Side-chain changes in a minibinder against an Erwinia billingiae protein

The target is a putative phage-related protein from Erwinia billingiae, or possibly one domain of it. The site combines loops with parts of helices and strands, and offers nonpolar side chains alongside charged groups and backbone hydrogen-bonding partners.

Target sequence: MVFNDLERYRTKKIVEQFVELHRPPVSIRSLVDITYAIAGQTVELIEIRPSLGNKYSFAKIVYVRTKDVWMVYRTDSRANWRPYDVARTLEAALRMIGTDARECFFG

Starting binder, 67 residues: MESEGERRRRLRRAKRVLKRMLRAGYVQWRQVMEYFNMSIAELAEVLAEALREHKEEMERERRERGQ

Folding the sequences together gives this model.
């Protein structure tokens, strides 16, 4: 299953706003920054390190159409996805990632 | 207040922590900046050093495994 065009557009706008809010200060963006990717019904939040030329996905949000919920995952120390929580809306999923109450995403 | 020697030791410890995080895959630079009471300018300096050293160490280790 994939997002239709309207769903993808809305998802993109919401995620872009979240990413911009959480970007590091301009002065260190050449060392570390964040971006996102949308594939299927999944949003990945990604840390990039331009000076190393690598990236690291630190959060994943999956829409489960049959239950109409968004599943939130964190990455563990072995780069495996682990369930973090569930939310009723994309905005709520991003808000819990941004609040980062368990210090799993931004620290 | 803080001497230059104390500042250098504080920043060296911060760099060591950042390098451990880089090996683990994710850099929690906000936590490091808070814990070591760093300015953004200090963080930029230390993080640049940590990333450069990390890259050199990974390349060296790759060459050693290939021998």
């Amino acid at each position: 299953m994939v997002f239709n065009d309207l769903e993808r557009y809305r998802t993109k706008k919401i995620v872009e706003q979240f990413v911009e809010l959480h970007r590091p200060p301009v002065s260190i963006r050449s060392l570390v920054d964040i971006t996102y990717a949308i594939a299927g019904q999944t949003v990945e939040l990604i840390e990039i390190r331009p000076s190393l030329g690598n990236k690291y996905s630190f959060a994943k949000i999956v829409y489960v159409r049959t239950k109409d919920v968004w599943m939130v995952y964190r990455t563990d120390s072995r780069a495996n996805w682990r369930p973090y929580d569930v939310a009723r809306t994309l905005e709520a999923a991003l808000r819990m990632i941004g609040t980062d109450a368990r210090e799993c995403f931004f620290g | 207040m803080e001497s230059e020697g104390e500042r250098r030791r504080r920043l060296r410890r911060a760099k060591r922590v950042l390098k451990r995080m880089l090996r683990a895959g994710y850099v929690q630079w906000r936590q490091v900046m808070e814990y070591f009471n760093m300015s953004i300018a200090e963080l930029a300096e230390v993080l640049a050093e940590a990333l450069r050293e990390h890259k050199e160490e990974m390349e060296r280790e790759r060459r050693e495994r290939g021998q």

The structures were modeled rather than measured, so every effect on binding is a prediction. The binder met the target through a loop around position 26 and its second and third helices. Each variant was made from the best design so far, called the reference, initially the starting binder.

With valine in place of Arg30, the model expected binding to fall sharply. From the binder's second helix, arginine had hydrogen-bonded to the backbone of target His22 and rested against target Phe106. The variant could not be placed reliably. Valine is short and has no side-chain donor, so it presumably could not replace that bond.

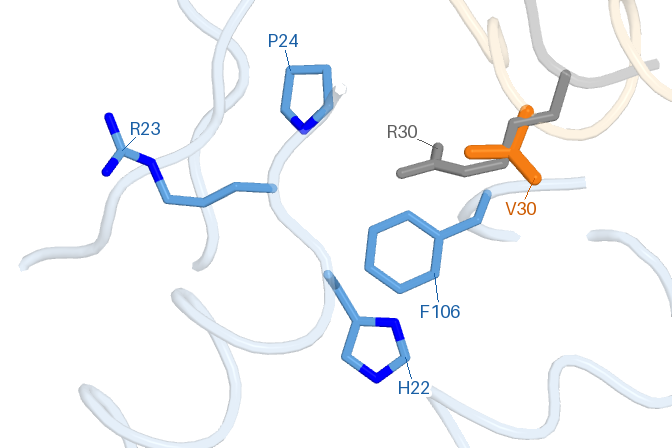
Valine (orange) in place of Arg30 (gray), with target His22, Arg23, Pro24 and Phe106 (blue). The close-ups each come from a single predicted structure, whose polar contacts are dashed; the text follows the consensus of the predictions, so the two can differ.

Carrying glycine in place of Ala44, the binder was predicted to bind worse than the reference. Both residues only grazed target Ile28 and Leu31, so the contacts do not explain the loss. Glycine's flexibility may have destabilized the third helix.

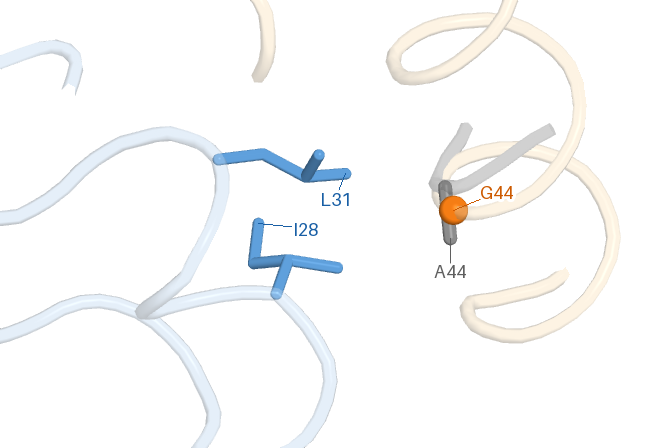
Glycine in place of Ala44, with target Ile28 and Leu31.

Alanine in place of Leu47 produced much weaker predicted binding. The leucine had extended from the third helix onto target Leu31 and Val32, and without it no dependable complex emerged. A methyl group was probably too small to cover this nonpolar patch.

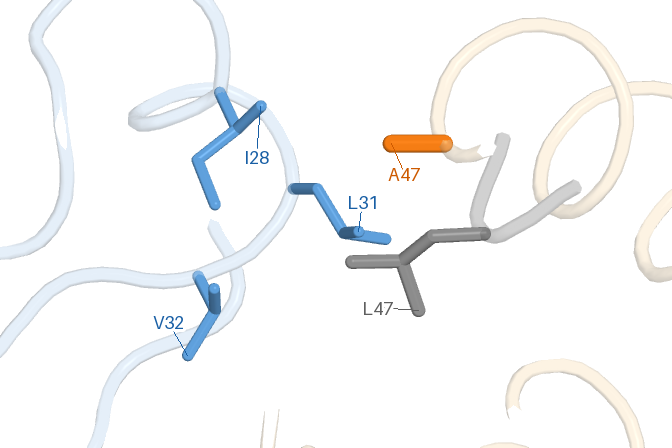
Alanine in place of Leu47, with target Ile28, Leu31 and Val32.

With arginine in place of Lys55, affinity was estimated to be lower than the reference's. Arginine kept this third-helix position against target Leu52 and added a hydrogen bond to the backbone of target Ser51. However, binder Arg30 lost its packing on Phe106 and binder Leu47 on Val32, which may have outweighed the new bond.

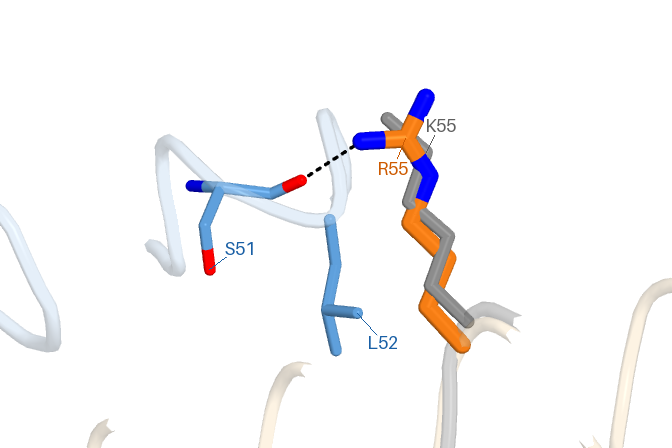
Arginine in place of Lys55, with target Ser51 and Leu52.

Serine in place of Ile40 was a large predicted regression. Isoleucine, in the third helix, had lain against target Pro25 and Ile28, whereas serine merely brushed them and Ser27. Binder Leu43 and Ala44 picked up contacts nearby, but binder Tyr26 lost target Tyr56 and binder Gln31 lost its packing on target Gly107. A small polar group seemed a poor cover for this hydrophobic surface.

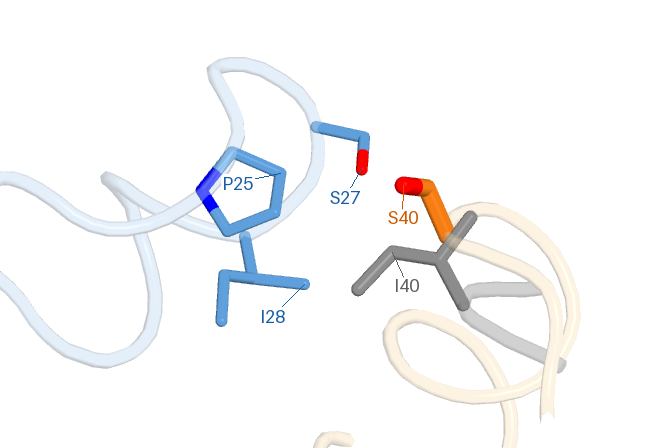
Serine in place of Ile40, with target Pro25, Ser27 and Ile28.

Aspartate in place of Leu51 appeared to compromise binding in the model. Like leucine, it reached from the third helix to target Leu31 and Leu52, and it also hydrogen-bonded to target Ser51. Binder Leu47 exchanged target Val32 for Ile28 and binder Lys55 bonded to the Ser51 backbone, but binder Gly25 lost its backbone bond to target Arg49 and binder Ala48 left Leu31. Holding a charge against leucines probably cost more than the new bonds repaid.

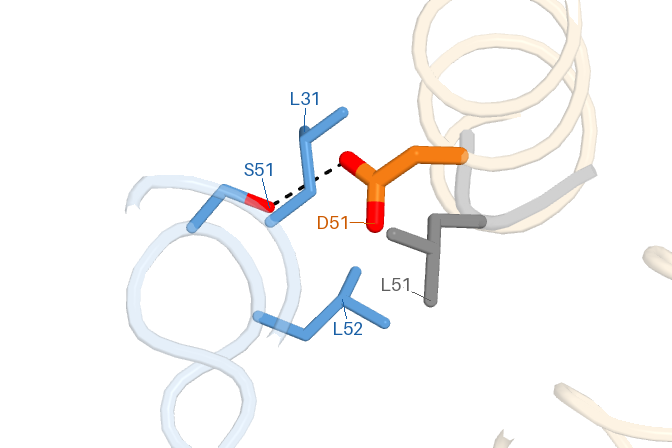
Aspartate in place of Leu51, with target Leu31, Ser51 and Leu52.

For isoleucine in place of Val27, binding was expected to rise. This loop valine had scarcely reached target Glu47 and Arg49, while isoleucine packed against Arg49, plausibly because its extra carbon met the arginine's aliphatic stem. Binder Lys55 also gained a bond to the Ser51 backbone, though binder Leu47 lost Val32. This variant became the reference.

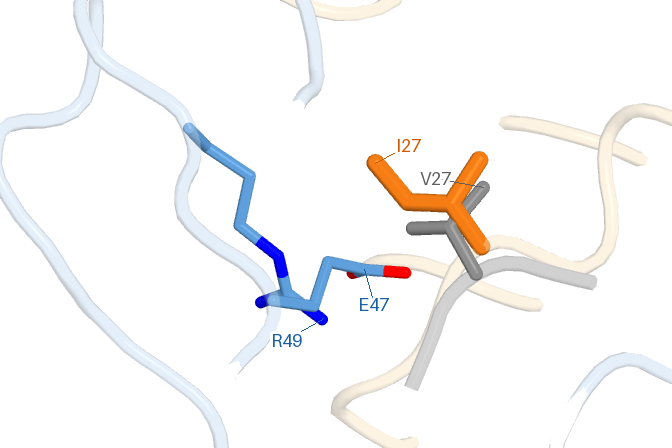
Isoleucine in place of Val27, with target Glu47 and Arg49.

Carrying glutamate in place of Arg30, the binder was predicted to bind far worse. Where arginine had engaged target His22 and Phe106, glutamate gave no trustworthy binding geometry. Arginine most likely donated its bond to a backbone carbonyl, which a carboxylate cannot do.

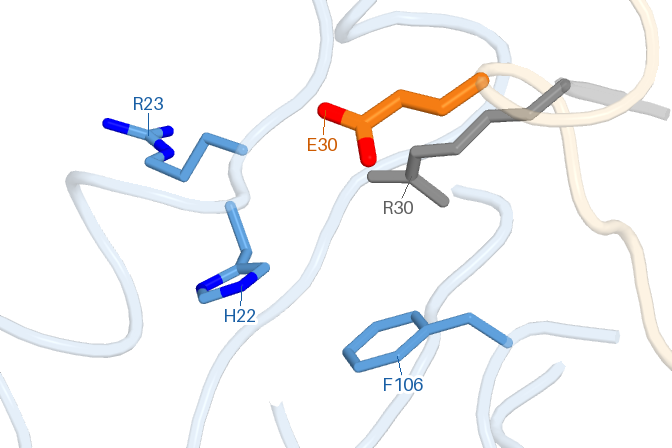
Glutamate in place of Arg30, with target His22, Arg23 and Phe106.

Glutamate in place of Ala48 left predicted binding essentially unaltered. Both residues lay against target Leu31 from the third helix. Perhaps glutamate's methylenes supplied the contact while its charge stayed in solvent. The change was not carried forward.

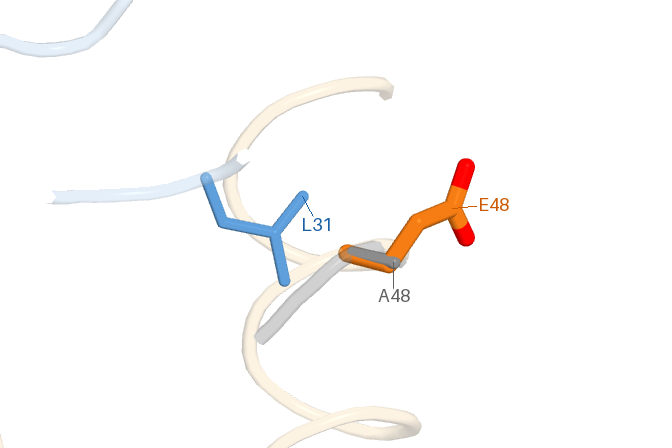
Glutamate in place of Ala48, with target Leu31.

With arginine in place of Ile27, estimated affinity was far below the reference's. Arginine gave up the packing on target Arg49, formed a salt bridge with Glu47, bonded to the Phe105 backbone and lay against Phe58 and Phe106. The binder shifted as well, its Leu22 engaging Arg49 and its Gln28 meeting Phe106. It lost the Gly25 bond to Arg49, the Arg30 bond to His22 and the Gln31 packing on Gly107. The salt bridge apparently came at the price of more useful anchors.

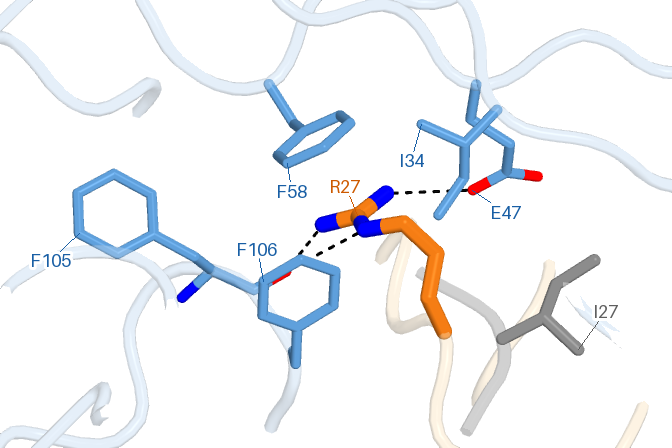
Arginine in place of Ile27, with the old binder laid onto the new pose and target Ile34, Glu47, Phe58, Phe105 and Phe106.

Tyrosine in place of Leu43 marked a steep predicted decline. This third-helix leucine had made only glancing contact with target Ile28, yet the variant had no convincing placement. So light a contact does not explain the result, though the ring may have crowded the interface or disturbed the binder's fold.

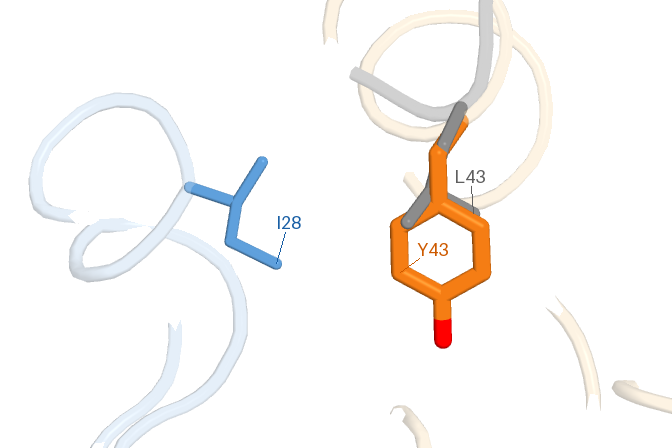
Tyrosine in place of Leu43, with target Ile28.

Asparagine in place of Leu47 appeared to impair modeled binding severely. Leucine had rested on target Leu31, and with asparagine the complex was again uncertain. Since asparagine is nearer leucine's size than alanine is, the position seemed to need hydrophobic character as well as bulk.

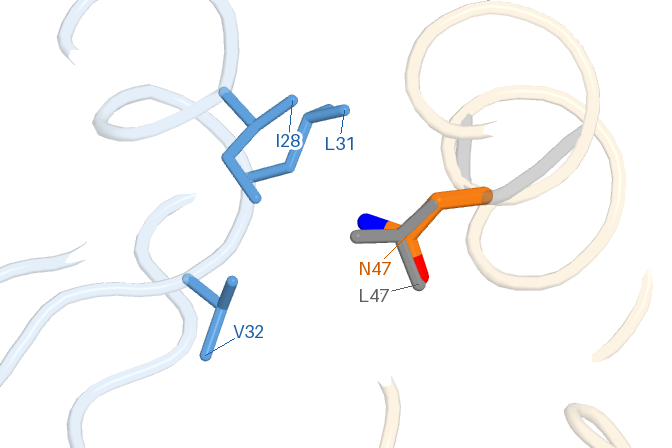
Asparagine in place of Leu47, with the variant laid onto the earlier design's pose and target Ile28, Leu31 and Val32.

For tyrosine in place of Gln28, the model expected binding to rise. The loop glutamine had packed on target Gly107, and tyrosine covered Phe106 too. Binder Tyr26 gained target Glu47, Phe58 and Phe106, while binder His54 left Leu52 and binder Lys55 lost its Ser51 bond. The broad ring probably helped seat the loop against the target's aromatic residues. This became the reference, keeping Ile27.

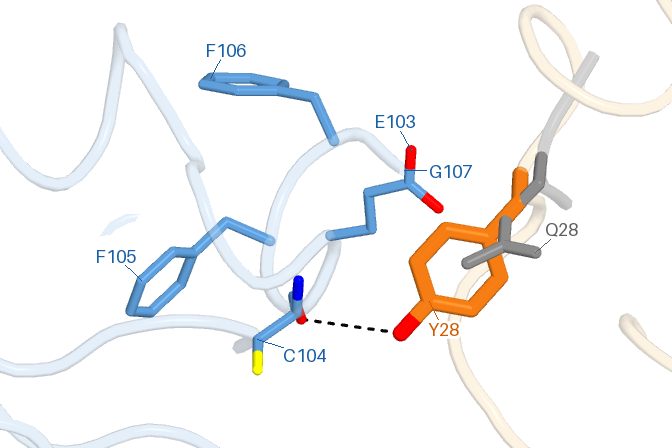
Tyrosine in place of Gln28, with target Glu103, Cys104, Phe105, Phe106 and Gly107.

Carrying glycine in place of Arg30, the binder was predicted to bind much worse. The bond to the target His22 backbone disappeared, glycine made no lasting contact, and binder Ile40 came off target Ile28. Together with valine and glutamate, this suggested a need for a long hydrogen-bond donor.

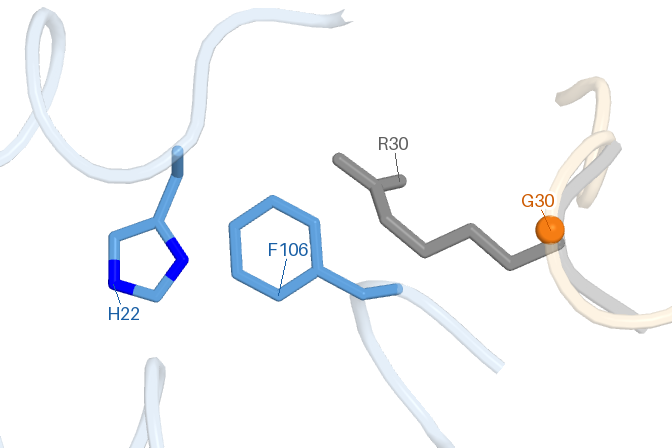
Glycine in place of Arg30, with target His22 and Phe106.

Isoleucine in place of Tyr26 gave tighter predicted binding. The loop tyrosine had spread across target Glu47, Tyr56, Phe58 and Phe106, whereas isoleucine kept only Tyr56 and Phe58. Binder Tyr28 now reached target Cys104, so the compact side chain may have let its neighbor settle better. This became the reference, keeping Ile27 and Tyr28.

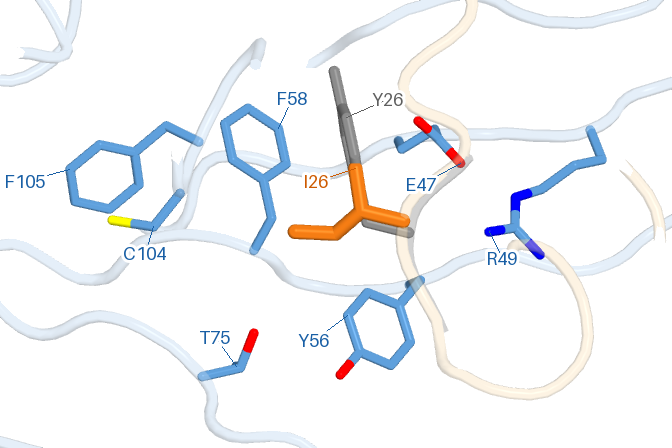
Isoleucine in place of Tyr26, with target Glu47, Arg49, Tyr56, Phe58, Thr75, Cys104 and Phe105.

With histidine in place of Ala44, affinity was estimated to be lower than the reference's. Histidine pressed against target Ile28 and Leu31, which alanine had only skimmed, but binder Ile40 lost Ile28 and binder Tyr28 lost Cys104. The ring may have acted as a wedge. Alanine seemed to balance helix stability with small size.

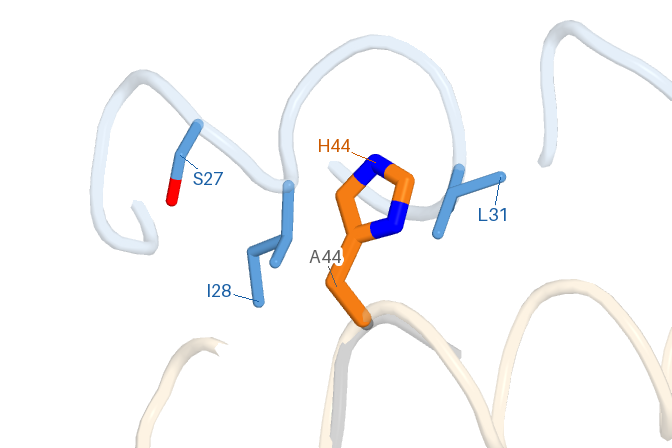
Histidine in place of Ala44, with target Ser27, Ile28 and Leu31.

Aspartate in place of Ile40 was a major predicted setback. It kept target Pro25 but lost Ile28, which binder Leu43 took up, and binder Trp29 came away from target Val32. As with serine, a short polar side chain seemed ill suited to this patch.

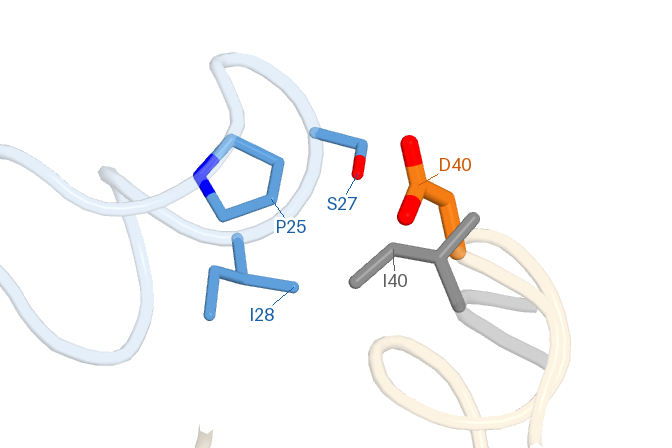
Aspartate in place of Ile40, with target Pro25, Ser27 and Ile28.

Tryptophan in place of Ile40 appeared to reduce modeled binding, though less than serine or aspartate had. It retained target Pro25 and Ile28 and added Pro24, and binder Ile26 gained target Glu47. Binder Trp29, however, lost Pro25 and Ile28, suggesting that the tryptophans competed for the same surface.

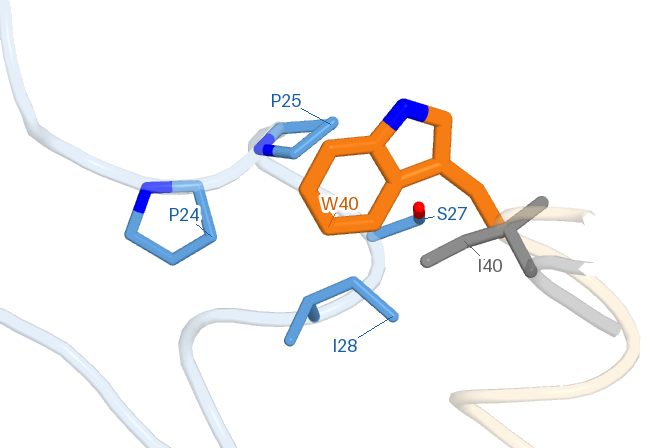
Tryptophan in place of Ile40, with target Pro24, Pro25, Ser27 and Ile28.

The best design overall carried isoleucine in place of Tyr26, isoleucine in place of Val27 and tyrosine in place of Gln28. It was predicted to bind far better than the starting binder, with a confidently modeled interface.

Final sequence: MESEGERRRRLRRAKRVLKRMLRAGIIYWRQVMEYFNMSIAELAEVLAEALREHKEEMERERRERGQ

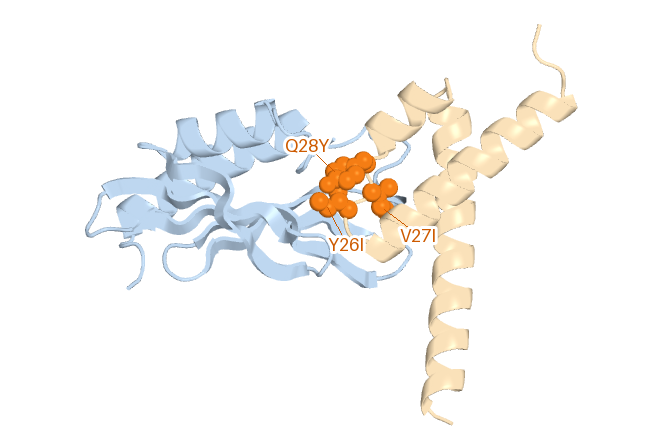
The whole final complex, with the target pale blue, the binder pale orange and side chains that differ from the start as orange spheres.

For this target, the predictions favored a closely fitted, largely nonpolar binder loop, where all the gains arose. Isoleucine suited position 26 against target Tyr56 and Phe58, and position 27 against Glu47 and Arg49. Tyrosine suited position 28, covering Cys104, Phe106 and Gly107 and bonding to the Cys104 backbone. The backbones of binder Gly25 and Ile27 bonded to target Arg49 and Glu47, respectively.

In the helices, the predictions favored arginine at 30 to reach the target His22 backbone, and medium-sized hydrophobic side chains elsewhere: isoleucine at 40 on Pro25 and Ile28, leucine at 47 on Leu31 and Val32, and leucine at 51 on Leu31 and Leu52. Binder Trp29 spanned target Pro24, Pro25, Ile28 and Val32, though it was never varied. Alanine was preferred at 44 and lysine at 55, while 48 tolerated glutamate.

The predictions disfavored replacing Arg30, polar residues at 40, 47 or 51, alanine at 47, glycine at 44, arginine at 27, and the rings tried at 40, 43 and 44. A new hydrogen bond or salt bridge tended not to pay when it came with the loss of established contacts.